# Fitting a helical minibinder to an exposed surface of a SprT-like protein

A site that mixes exposed nonpolar side chains with charged residues and open backbone poses a chemical problem: a binder has to cover the greasy parts without stranding polar groups away from water. The SprT-like protein from Lactobacillales presented such a site, spread across helices, loops and strands.

Target sequence: MTEQELQRYVEKVSLCYFGRPFLHTALFNRRLKTTGGRYHLKDHHLDFNPDMLTQHGEAVFLGIVKHELCHYHLHLTGQGHRHRDPAFKALLAKTGGLRYAPTTEKQAKLQYQCQDCGTMFHRQKRINTQKYVCGKCRGPLVNIGIDEKSQAQK

Starting minibinder, 85 residues: QKYPNFSGMSRDEFMRKMMEQMLELLRIAEENGLDPEEALENFLSYFEAVLARQMGDEDEEYDYDFKDEFMAFQMRMKAYVRRRQ

Every structure and effect described here was predicted, and none rests on a binding measurement. Each step was made from, and compared with, the best design so far, called the reference.

## The surface around target Leu15 and Pro21

Step 1 changed binder leucine 25 to tyrosine, in helix 1, where the leucine only grazed target Leu15 and Gly19. Predicted binding was reduced. The variant could not be placed reliably on the target, so no contacts were available to explain the loss.

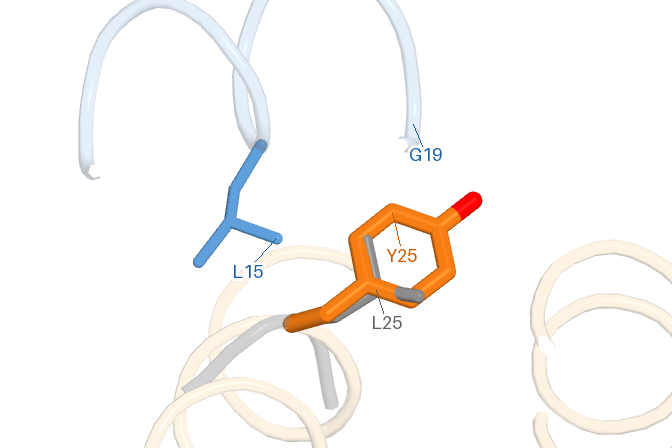
Binder leucine 25 to tyrosine beside target Leu15 and Gly19, with the old side chain gray, the new one orange and target residues blue. Throughout, dashed lines are the polar contacts of just the one model drawn; the description keeps to bonds found in a majority of the models.

Step 2 combined binder leucine 25 to isoleucine with alanine 49 to glutamine and valine 50 to phenylalanine, the latter two in helix 2. Like Leu25, both lay at the margin of contact, Ala49 by target Thr77 and Val50 by target Leu76 and Thr77. Computed binding went down sharply, and no dependable complex emerged. The larger helix 2 residues may have crowded the interface, but no substitution was isolated.

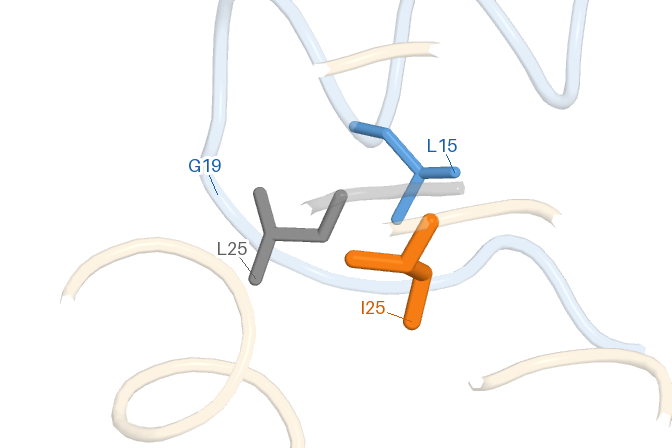
Binder leucine 25 to isoleucine, with target Leu15 and Gly19.

In step 3, the binder substitutions were phenylalanine 14 to tyrosine and lysine 17 to leucine in helix 1, and glutamine 54 to aspartate in helix 2. Phe14 had rested on target Leu23, Lys17 had formed a salt bridge with target Glu11, and Gln54 had brushed target His44 and Leu76. The variant came out far behind in the prediction, with its position uncertain. Leucine cannot pair with a carboxylate, which may have contributed.

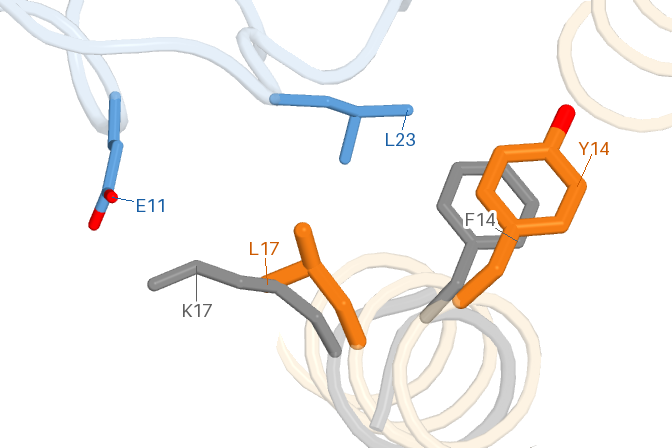
Binder lysine 17 to leucine and phenylalanine 14 to tyrosine, with target Glu11 and Leu23.

Step 4 changed only binder phenylalanine 43 to leucine, replacing a helix 2 ring that lay against target Leu15, Arg20 and Pro21. By the model, this design was far less likely to bind, and it had no well-defined placement. A broad ring probably covered the proline and the arginine's hydrocarbon stem better than leucine could.

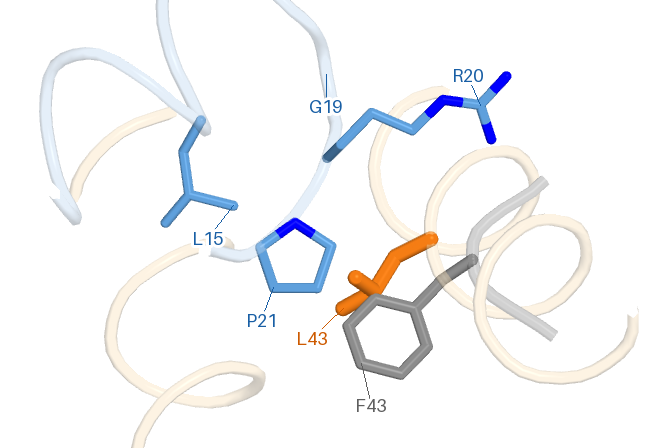
Binder phenylalanine 43 to leucine, with target Leu15, Gly19, Arg20 and Pro21.

Step 5 changed binder leucine 25 to valine, isoleucine 28 to methionine and phenylalanine 43 to glutamate. All three originals bordered target Leu15, and Ile28, in helix 1, also met target Cys16. Predicted binding was greatly reduced, leaving no trustworthy bound structure. A charge on this largely nonpolar patch was plausibly costly despite nearby target Arg20, though the other substitutions could have shared the blame.

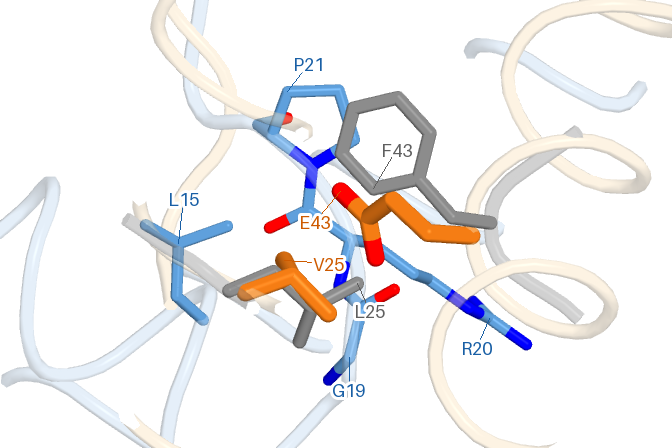
Binder phenylalanine 43 to glutamate and leucine 25 to valine, overlaid on the earlier design's pose, with target Leu15, Gly19, Arg20 and Pro21.

Step 6 brought together binder phenylalanine 14 to tyrosine, lysine 17 to alanine and phenylalanine 43 to glutamine. The old residues had engaged target Leu23, Glu11 and the Pro21 patch, respectively. Computed binding fell steeply, and the arrangement of the chains was unresolved. Removing both the salt bridge and the ring at position 43 was a likely cause, although their effects could not be separated.

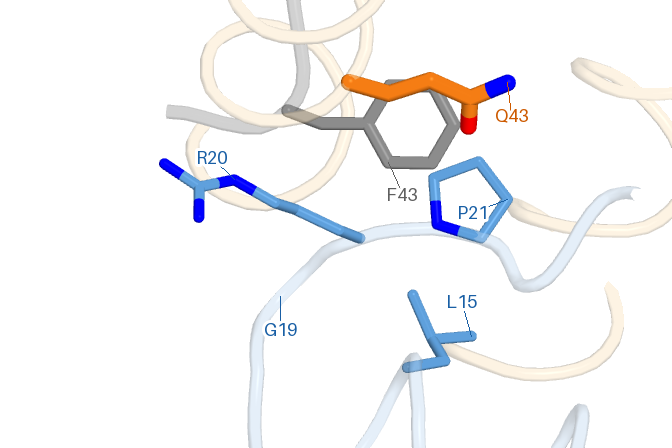
Binder phenylalanine 43 to glutamine, with target Leu15, Gly19, Arg20 and Pro21.

In step 7, binder isoleucine 28 to phenylalanine replaced the side chain that sat against target Leu15 and Cys16. The design came out behind in the prediction. It could not be positioned with confidence, and a poor fit of the rigid ring was only a possible explanation.

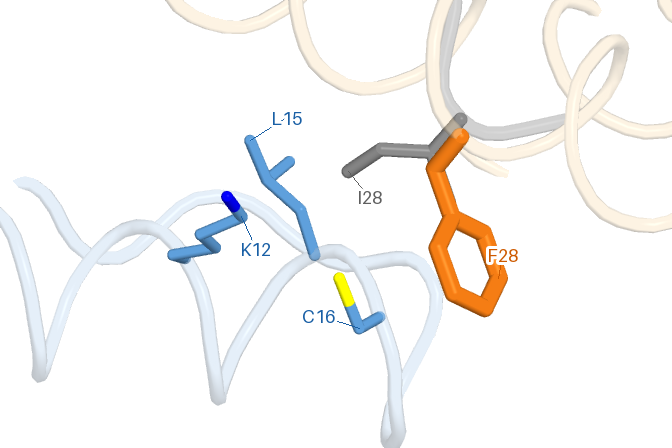
Binder isoleucine 28 to phenylalanine, with target Lys12, Leu15 and Cys16.

## The helix end at target Leu76 to Gly78

Step 8, still made from the starting design, changed binder valine 50 to leucine, where the valine had just reached target Leu76 and Thr77. Predicted binding was reduced. Leu50 did settle against target Leu76, so the contacts did not account for the decline.

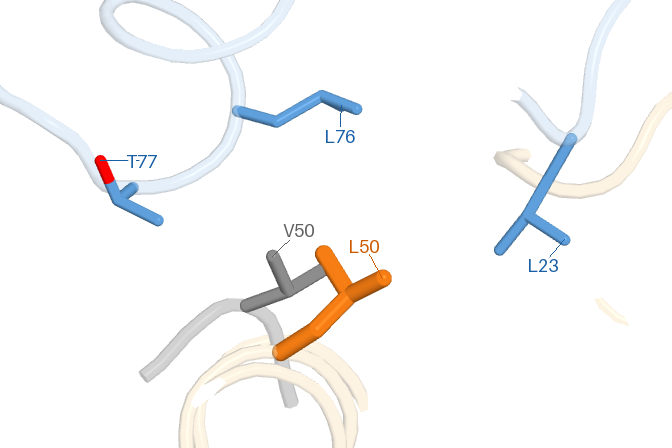
Binder valine 50 to leucine, with target Leu23, Leu76 and Thr77.

Step 9 changed binder arginine 53 to histidine, in helix 2, where the arginine lay over target Thr77 and Gly78. Computed binding went up, and the variant became the reference. His53 kept those contacts and added target Leu76, while binder Gln54 gained a hydrogen bond to that leucine's backbone. The compact ring may have let helix 2 sit more snugly against the end of the target helix.

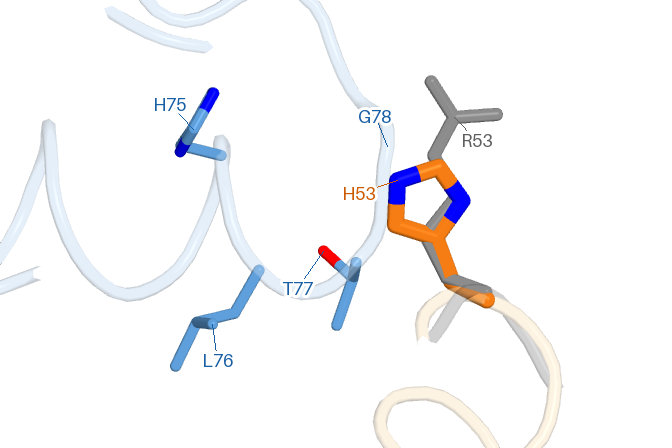
Binder arginine 53 to histidine, with target His75, Leu76, Thr77 and Gly78.

## Binder helix 1 and the preceding loop

Step 10 applied binder leucine 25 to tyrosine to the new reference, in which Leu25 still skimmed target Leu15 and Gly19. The model rated the variant less likely to bind. Tyr25 made fuller contact with both, and binder Lys17 reached target Leu23, but binder Phe43 lost target Leu15 and Arg20. In this setting, the new ring may have gained its packing at the expense of Phe43.

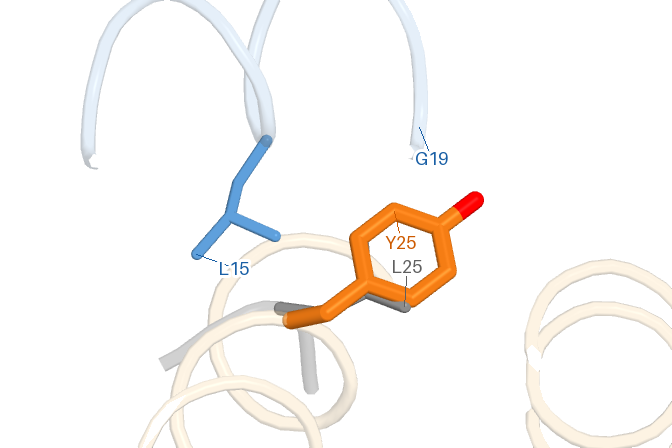
Binder leucine 25 to tyrosine, with target Leu15 and Gly19.

Step 11 combined binder serine 7 to leucine, glutamate 24 to tyrosine and phenylalanine 43 to leucine. Ser7, in the loop, had lightly touched target Leu23, His24 and Thr25; Glu24 had leaned on target Leu15; and Phe43 had covered target Leu15, Arg20 and Pro21. Computed binding went down. Leu7 met target Leu76 and made a backbone hydrogen bond to target His24, Tyr24 lay against and hydrogen-bonded to target Glu11, and Leu43 kept its predecessor's partners. However, binder Lys17 lost its salt bridge and binder Phe6 left target Leu23 and His24, losses that may have outweighed the gains.

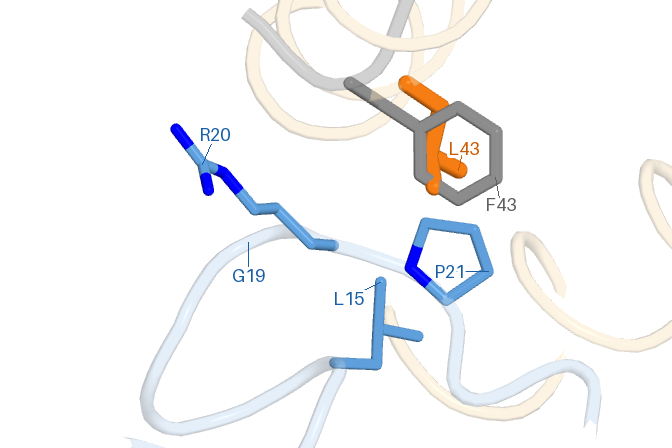
Binder phenylalanine 43 to leucine, with target Leu15, Gly19, Arg20 and Pro21.

Step 12 changed binder phenylalanine 14 to leucine, leucine 25 to tyrosine and aspartate 65 to glutamate. In the reference, Phe14 only grazed target Leu23, Leu25 grazed target Leu15 and Gly19, and Asp65, in helix 3, had no lasting target contact. Predicted binding was improved, and all three were carried forward. Leu14 remained marginal, Glu65 stayed off the interface, and Tyr25 covered target Leu15 and Gly19. Binder Lys17 replaced binder Met18 against target Leu23, and binder Phe43 lost target Leu15 but this time kept Arg20. Since Tyr25 alone had fallen behind, the gain apparently required one or both accompanying substitutions.

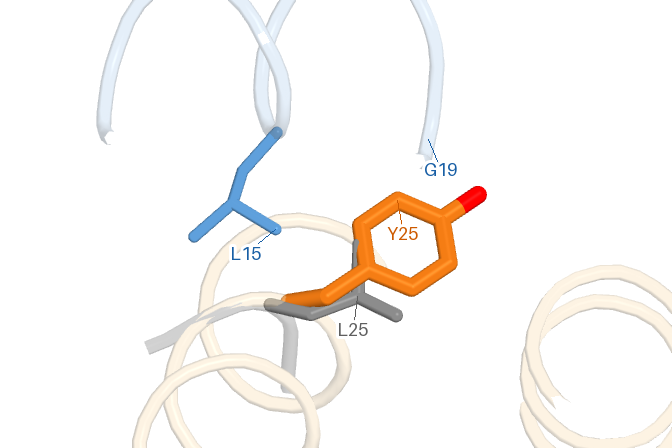
Binder leucine 25 to tyrosine, with target Leu15 and Gly19.

Step 13 changed binder tyrosine 25 to tryptophan, enlarging the ring over target Leu15 and Gly19. Predicted binding was essentially unchanged, and the tyrosine was retained. Trp25 covered the same residues, suggesting that the extra ring area added little, and a new salt bridge between binder Glu24 and target Lys12 brought no evident net benefit.

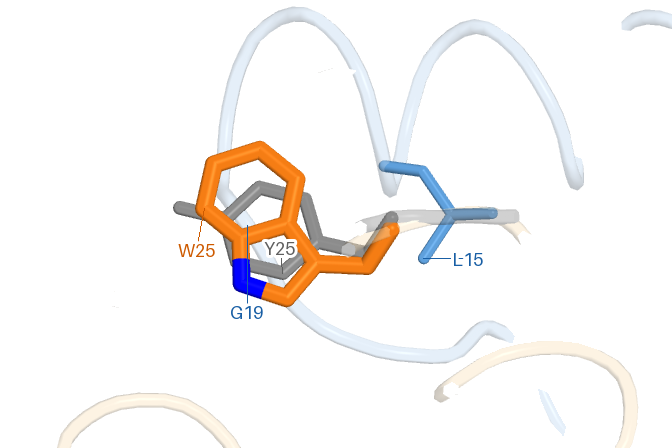
Binder tyrosine 25 to tryptophan, with target Leu15 and Gly19.

In step 14, binder phenylalanine 6 to serine replaced a loop residue that rested on target Leu23 and His24. The variant came out far behind in the prediction. Ser6 merely brushed target Lys42 and His44, binder Asn5 lost its backbone hydrogen bond to target His24, and binder Val50 came away from target Leu76. The ring had probably anchored the loop and so supported neighboring contacts.

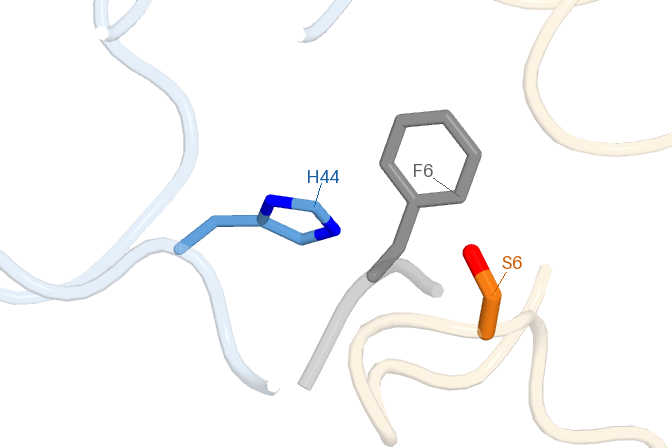
Binder phenylalanine 6 to serine, with the old binder overlaid on the new pose beside target His44.

Step 15 changed binder asparagine 32 to glutamine, at a helix 1 position with no persistent target contact. By the model, the design was more likely to bind, and it became the reference. Gln32 formed a hydrogen bond to the backbone of target Cys16, presumably because an extra methylene brought its amide within reach.

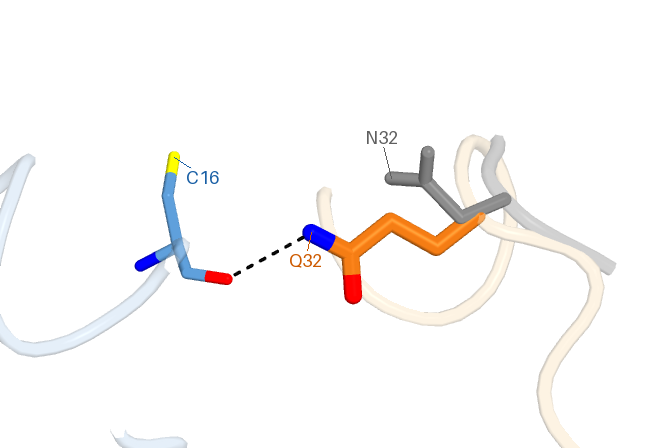
Binder asparagine 32 to glutamine, with target Cys16.

Step 16 changed binder methionine 22 to phenylalanine, another helix 1 position without a regular target partner. Computed binding went down by a wide margin. Phe22 likewise made no steady target contact. Elsewhere, contacts appeared, including a hydrogen bond between binder Ser7 and target Thr25, but binder Phe43 lost target Arg20. The stiff ring may have disturbed the binder's own packing, though the contacts did not explain so large a loss.

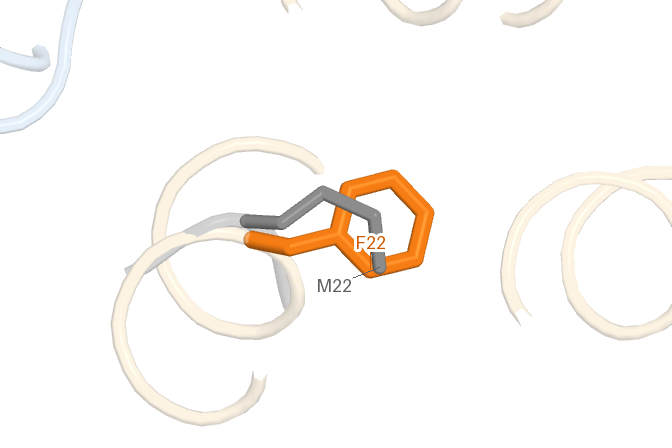
Binder methionine 22 to phenylalanine, with no target residue near enough to be drawn.

## The interface as a whole

The best design was that of step 15, which came out far ahead of the start in the prediction and had a confidently modelled interface. It carried the new binder residues Leu14, Tyr25, Gln32, His53 and Glu65.

Final sequence: QKYPNFSGMSRDELMRKMMEQMLEYLRIAEEQGLDPEEALENFLSYFEAVLAHQMGDEDEEYDYEFKDEFMAFQMRMKAYVRRRQ

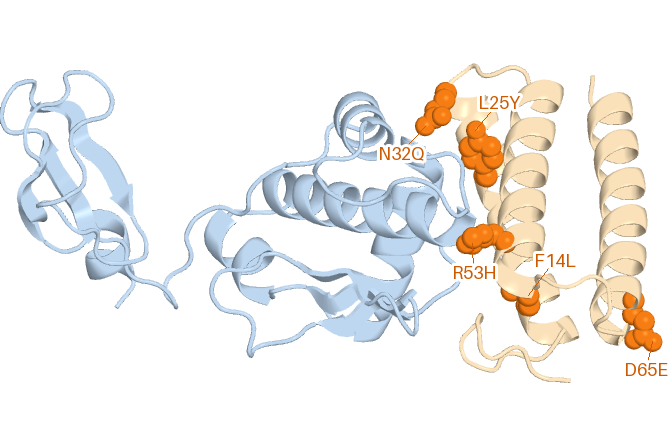
The final complex, with the target pale blue, the binder pale orange and side chains that differ from the start as orange spheres.

The predictions favored aromatic binder residues on the target's loops: Phe6 against target His24 and Phe43 against target Arg20 and Pro21. Binder Tyr46, hydrogen-bonded to target His73, and binder Gln21, hydrogen-bonded to the backbone of target Phe22, also sat centrally but were never varied. Around target Leu15, the model preferred isoleucine to phenylalanine at binder position 28. Tyrosine at position 25 was favored only in the company of binder Leu14 and Glu65, where tryptophan served about equally.

At the edges, the predictions favored valine over leucine at binder position 50, a compact histidine at 53, and glutamines at 32 and 54 that reached target backbone. The favored designs also kept binder Lys17 opposite target Glu11, although neither it nor Gln54 was tested alone. The model disfavored replacing the rings at binder positions 6 and 43 with smaller or polar side chains, and introducing phenylalanine at 22 or 28. New contacts did not reliably improve predicted binding, particularly when established ones were displaced.